The surface this nanobody covers on the cell division protein ZapA from Bacillota is mostly helical, with nonpolar patches lying among polar and charged side chains. The structures and effects described here are computed, not measured, and real binding may differ.

Target sequence: MPNILMMPGSQRRKTPRPWVVEILLTRKDEKQGENRVTVQIMGDEYTIVGSATDDYINDLIKNVEERIRAVSTAHGDAKLSKTQLAVLVALQVTDELQQLRMEHEKMVKLLQEAK

Starting nanobody: EVQLVESGGGVVQPGGSLRLSCAASGFTFGIHTMYWYRQAAGIERELIASIIGSGETYYVDSVKGRFTISRDNSENTMYLQMNSLRAEDTGLYYCTARGFDFEGFSRLEKKDYWGQGTLVTVSS

Backbone model:
Amino acid sequence: MPNILMMPGSQRRKTPRPWVVEILLTRKDEKQGENRVTVQIMGDEYTIVGSATDDYINDLIKNVEERIRAVSTAHGDAKLSKTQLAVLVALQVTDELQQLRMEHEKMVKLLQEAK
Amino acid sequence: EVQLVESGGGVVQPGGSLRLSCAASGFTFGIHTMYWYRQAAGIERELIASIIGSGETYYVDSVKGRFTISRDNSENTMYLQMNSLRAEDTGLYYCTARGFDFEGFSRLEKKDYWGQGTLVTVSS
Repeated sequence: MPNILMMPGSQRRKTPRPWVVEILLTRKDEKQGENRVTVQIMGDEYTIVGSATDDYINDLIKNVEERIRAVSTAHGDAKLSKTQLAVLVALQVTDELQQLRMEHEKMVKLLQEAK
Repeated sequence: EVQLVESGGGVVQPGGSLRLSCAASGFTFGIHTMYWYRQAAGIERELIASIIGSGETYYVDSVKGRFTISRDNSENTMYLQMNSLRAEDTGLYYCTARGFDFEGFSRLEKKDYWGQGTLVTVSS
């Protein structure tokens, strides 16, 4: 019964994916392929629009807010600006992505060599 | 003076369990992403699991479902629970911390640290 999984983008005119098995269903906001999620980040309100589910967007925001909180707590009375917090979090996330990319590329190479 | 100290390694039979610990000091633990790597003899060190400061985890396929990474930021300690151990899990297990921090208003420093490793031997 789950929801449809669609690619992101503000344009909702997505072509159906012919390789996607018709697994069933739809009630959600199927008349409109876009969701609208309003969140707060560091006290500022943002509206995120796109084809991603509410759960996916909320998971992203939860992760970002937890990282911001950890950095802010670690600095105690020496408060960082919102810009500094955002930069630090962005660098941390980017480093983690690069570590995963390196590991993924190593695994792909090993699989290719085994063939 | 930064230290990461692994412990909990040992000899165990296939199918057994071990719990590794990584005790951290000398840096701000809660903002670092923590990693476990392992290295078997003659092989490159490989990433096996990671956990961000807030607790979200990642595992490579070969350990997923058998290993559980966790952290206690109040104790500055990371853990790896290893269940259903196999001979191929034998190796030296390292913890690593990776992070960035401000060292003033406009200066950033990348702070990466490695432990010395703890040996895990799975043998019948």

Numbering runs sequentially along each chain, not by an antibody scheme. Every mutation is in the nanobody, and each round is built on and compared with the reference, the best design so far.

Q: F102 in CDR3 rests against target L80, Q84 and L88. What does F102S do?

A: It is expected to reduce affinity. No reliable bound structure emerges, but serine is probably too small and polar to cover the two leucines.

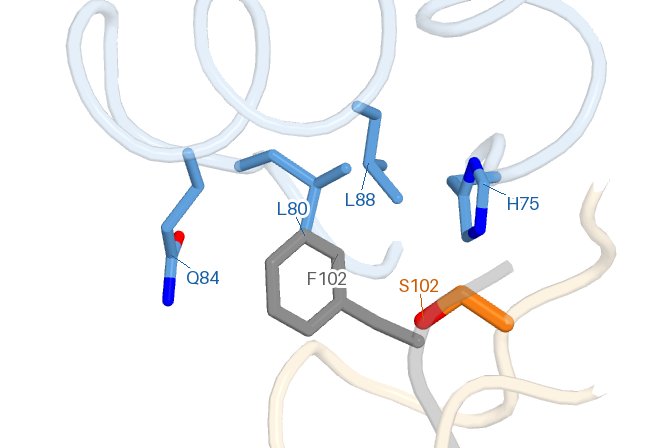
F102S near target H75, L80, Q84 and L88, with the old side chain gray, the new one orange and target residues blue. These views use one predicted model apiece and draw its polar contacts as dashes; the text goes by what most predictions agree on, which may be fewer bonds.

Q: I52 in CDR2 lies against target R67. What about I52R/F102T, which also replaces that same phenylalanine?

A: The pair is predicted to diminish binding sharply, and its contacts are uncertain. Threonine may leave the leucines uncovered, while arginine may repel target R67.

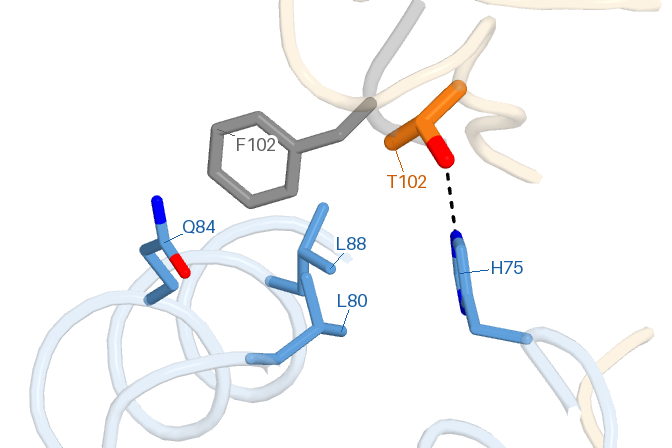
F102T beside target H75, L80, Q84 and L88.

Q: R98 in CDR3 forms a salt bridge with target D95, touches Q99 and hydrogen bonds to Q92 through its backbone. How does I52L/R98L fare?

A: It is expected to reduce affinity greatly. The complex cannot be modelled with confidence. Losing the salt bridge is a plausible cause, though altered branching beside target R67 could contribute.

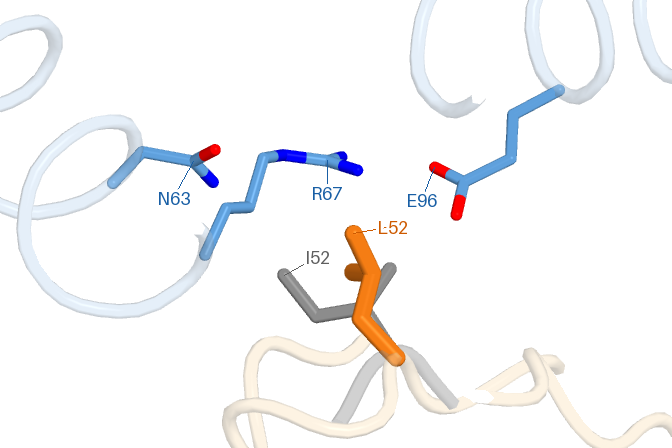
I52L with target N63, R67 and E96.

Q: Also in CDR3, D101 hydrogen bonds to target H75, and K110 makes a second salt bridge with target D95. What follows from D101N/K110H?

A: Together they are predicted to diminish binding. The new contacts are unknown, but histidine probably cannot replace lysine's charge, and asparagine's share cannot be separated.

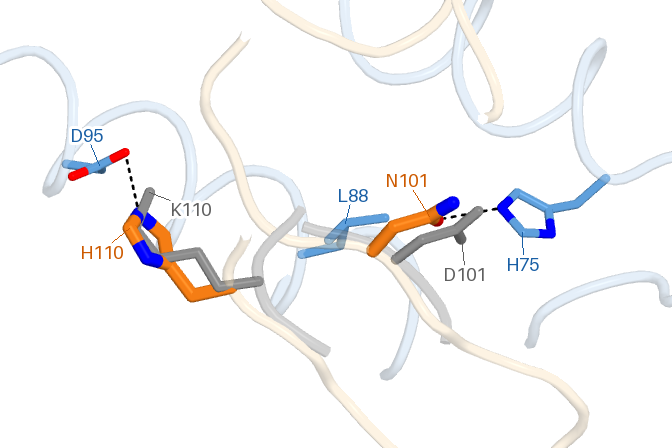
D101N/K110H with target H75, L88 and D95.

Q: What if only the arginine facing target D95 changes, as R98H?

A: Histidine here is expected to reduce affinity. Its contacts are unresolved, but a shorter, mostly neutral side chain would be a poor substitute in a salt bridge.

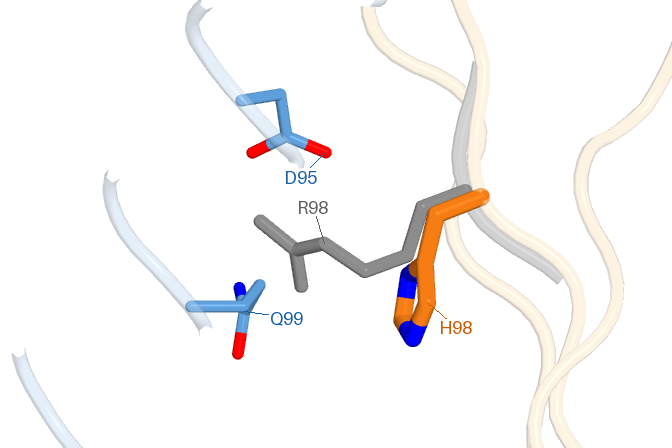
R98H near target D95 and Q99.

Q: D101E/K110L again alters the partners of target H75 and D95. Which way does it go?

A: It is predicted to diminish binding, so the starting design remains the reference. There is no dependable structure. Glutamate keeps the charge at 101 while leucine removes it at 110, making the lost salt bridge the likelier cause.

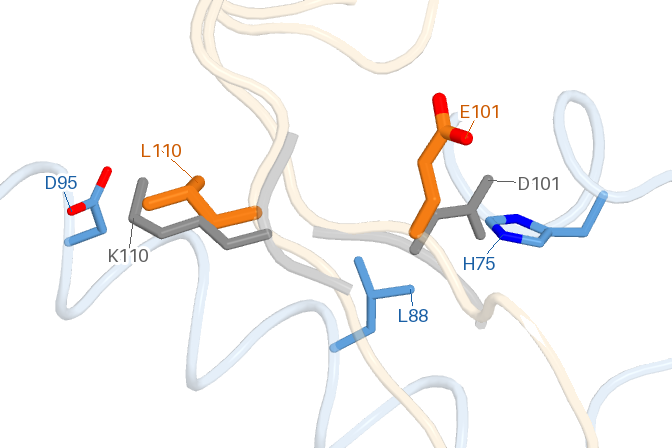
D101E/K110L beside target H75, L88 and D95.

Q: E56 in CDR2 hydrogen bonds to target N63. What happens with E56W?

A: Tryptophan is expected to enhance affinity, and this variant becomes the reference. The ring lies against N63 in place of the hydrogen bond. Removing a negative charge near target D59 and E66 may also help.

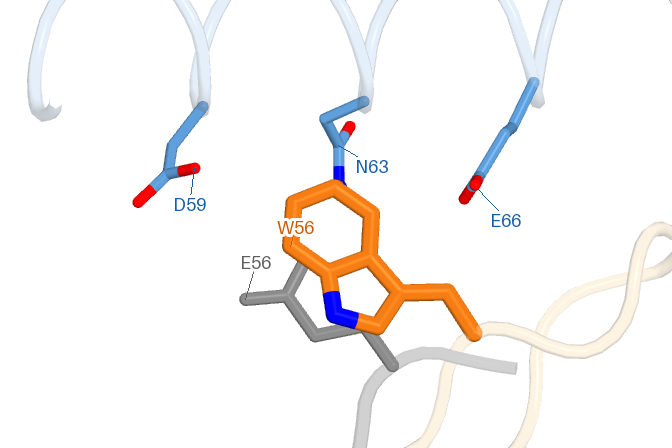
E56W with target D59, N63 and E66.

Q: I31 in CDR1 touches target V71 and A74, and D101 still bonds to target H75. What does I31S/D101R bring?

A: The pair is predicted to boost binding, and both mutations carry forward. S31 sits against target A70 and V71, while R101 lies along target H75 and hydrogen bonds to the backbone of A74. Nearby, F102 gains a backbone hydrogen bond to target H75 and contact with L80, and F105 settles against target Q84. CDR3 may be better seated, though neither mutation can take sole credit.

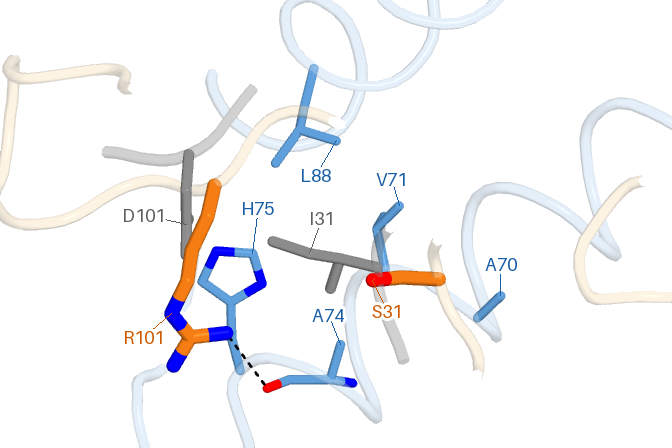
I31S/D101R among target A70, V71, A74, H75 and L88.

Q: In CDR3, F100 nestles among target L88, L91, Q92 and D95, while L108 grazes target V87 and L91. How about F100Y/L108M?

A: This is expected to reduce affinity steeply. The binding geometry is uncertain, but the snug site around F100 may have no room for a hydroxyl. Methionine could also play a part.

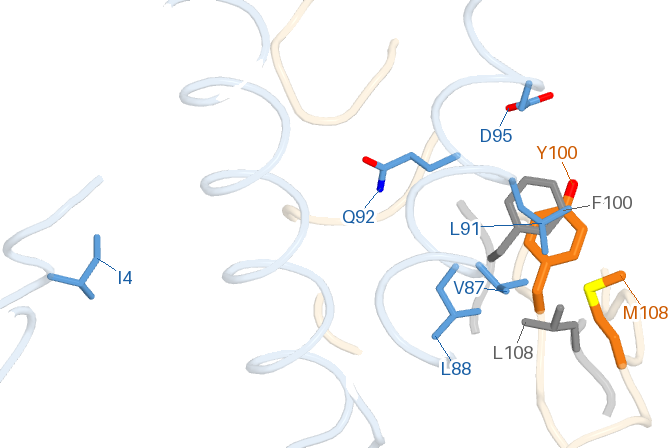
F100Y/L108M near target V87, L88, L91, Q92 and D95.

Q: H32 in CDR1 only brushes target Q92, and K110 pairs with target D95. What comes of H32Q/K110V?

A: The combination is predicted to diminish binding greatly, leaving no trustworthy structure. Valine cannot form the salt bridge, and glutamine might disturb the shape of CDR1.

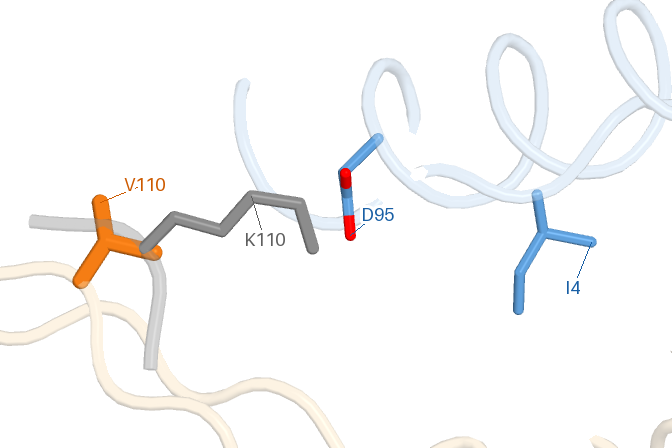
K110V with target I4 and D95.

Q: W56 now rests on target D59 and N63. What does W56S do?

A: Predicted binding is about the same, and the reference keeps tryptophan. Serine hardly reaches N63, while L108 gains contact with target L91. The earlier benefit may therefore owe more to losing glutamate than to adding a ring.

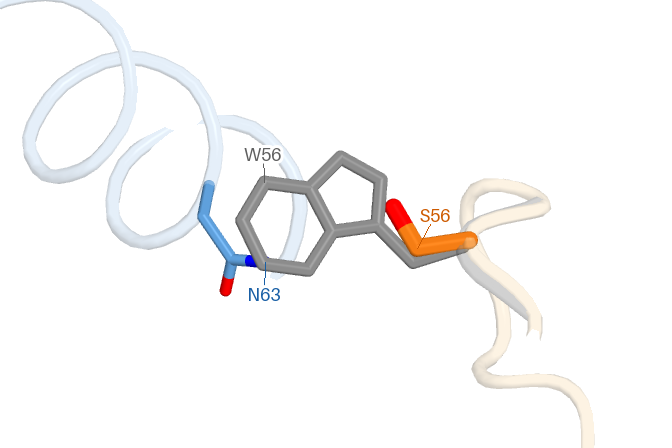
W56S near target N63, with the old binder laid onto the new pose.

Q: T33 in CDR1 hydrogen bonds to target Q92 and E96, and R98 meets target D95 and Q99. How does T33S/R98D fare?

A: It is expected to reduce affinity severely. Contacts cannot be assigned, but aspartate would repel target D95 where arginine attracts it. Serine's effect is not isolated.

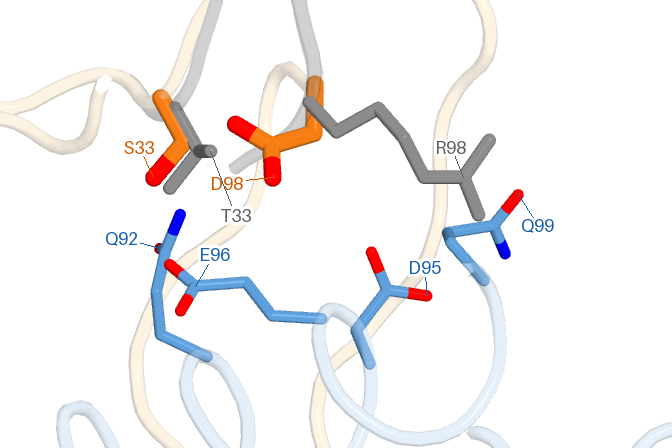
T33S/R98D beside target Q92, D95, E96 and Q99, with the variant laid onto the earlier design's pose.

Q: And W56L, replacing the ring over target D59 and N63?

A: Expected affinity is essentially unchanged, and the reference stands. Leucine only skims N63, again suggesting that close packing matters little here.

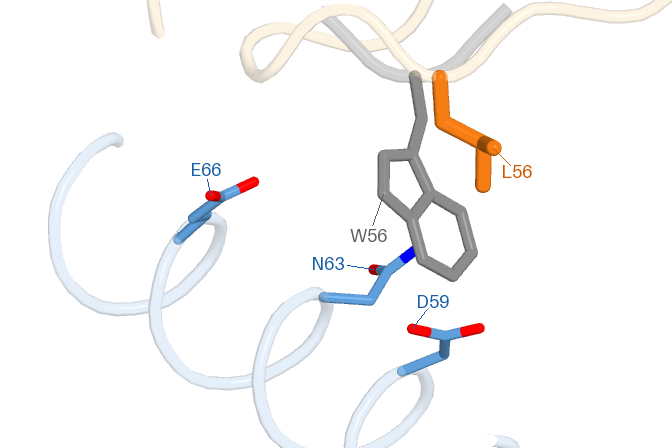
W56L with target D59, N63 and E66.

Q: G99 in CDR3 has no steady target contact, and its neighbour F100 sits against target L88, L91, Q92 and D95. What about G99S/F100Y?

A: These mutations are predicted to diminish binding sharply, with no clear bound arrangement. Both variants containing F100Y fare badly, which casts suspicion on the hydroxyl, although the loop may also need glycine's flexibility.

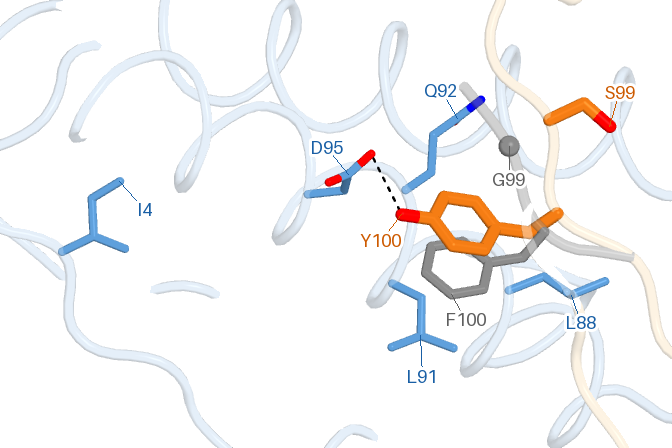
G99S/F100Y near target L88, L91, Q92 and D95.

Q: T33F/W56N changes the threonine bonded to target Q92 and E96 and the tryptophan on target D59 and N63. What results?

A: The pair is expected to reduce affinity greatly. Its contacts are undetermined. Since position 56 accepts serine and leucine, the likelier cause is a bulky phenylalanine crowding a polar site and removing its hydrogen bonds.

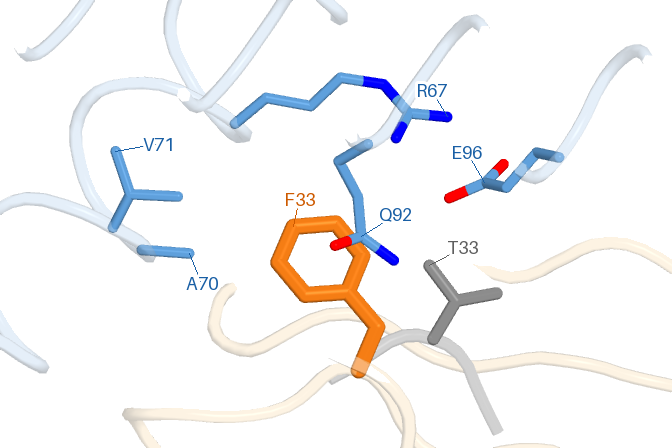
T33F among target R67, A70, V71, Q92 and E96.

Q: R101 engages target A74 and H75. What if it changes along with that tryptophan, as W56S/R101E?

A: This variant is predicted to diminish binding. E101 still touches target H75 but lacks the bond to A74, S56 grazes target N63, and S31 loses contact with target V71. Because W56S alone is neutral, glutamate is probably responsible, as its side chain cannot donate a hydrogen bond to a backbone carbonyl.

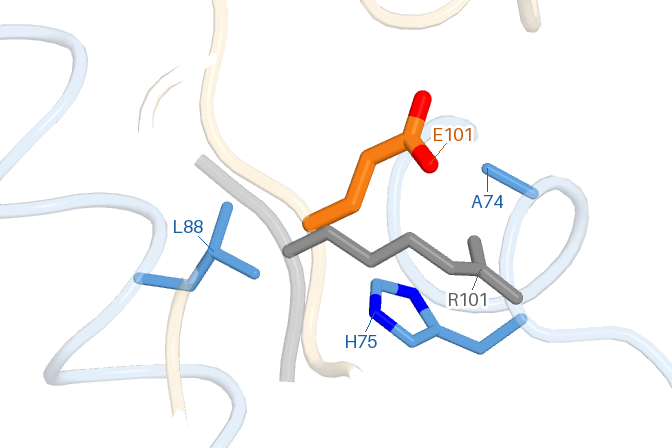
R101E beside target A74, H75 and L88.

Q: T28 in CDR1 touches target A74, while F105 in CDR3 leans on target Q84 and bonds to it through the backbone. What does T28H/F105G do?

A: It is expected to enhance affinity and becomes the reference. H28 covers target T73 as well as A74, G105 scarcely meets target Q84, and L108 closes onto target L91. Broader contact from histidine or a more flexible CDR3 could explain the gain, but the two are not separated.

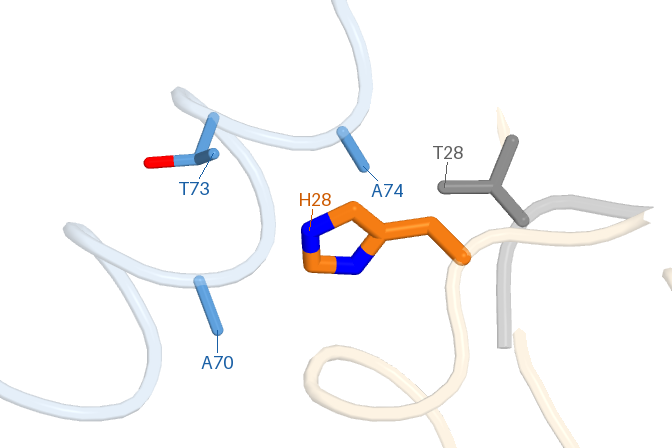
T28H with target A70, T73 and A74.

The best design overall is T28H/I31S/E56W/D101R/F105G. Together these mutations are predicted to boost binding greatly over the start, with moderate confidence in the modelled interface.

Final nanobody: EVQLVESGGGVVQPGGSLRLSCAASGFHFGSHTMYWYRQAAGIERELIASIIGSGWTYYVDSVKGRFTISRDNSENTMYLQMNSLRAEDTGLYYCTARGFRFEGGSRLEKKDYWGQGTLVTVSS

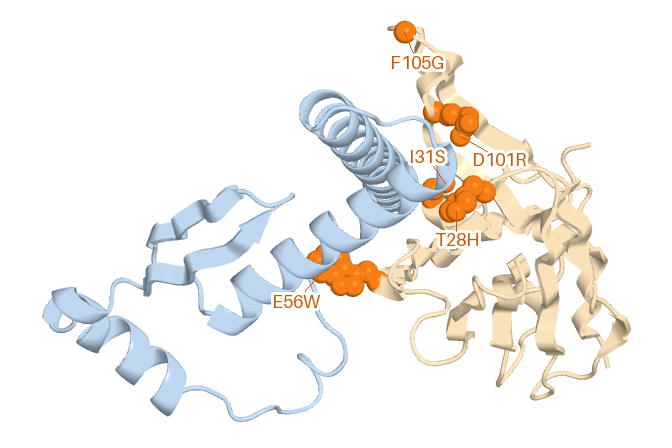
The whole final complex, with the target pale blue, the binder pale orange and side chains that differ from the start as orange spheres.

What, then, does ZapA want from a binder? The predictions favor phenylalanines at 100 and 102 over the patch formed by target L80, L88 and L91, and positive side chains, R98 and K110, around target D95. They favor arginine at 101 to reach the backbone of target A74, and appear to prefer a small hydrogen-bonding threonine at 33 facing target E96. H28, S31 and G105 belong to the favored design, though each is tested only in a pair.

Position 56 accepts tryptophan, leucine or serine about equally, with glutamate less favored. The predictions argue against small polar residues at 102, glutamate in place of R101 and loss of either positive partner of target D95. With less certainty, because they come only in pairs, they also argue against tyrosine at 100, bulk at 33 and replacing I52.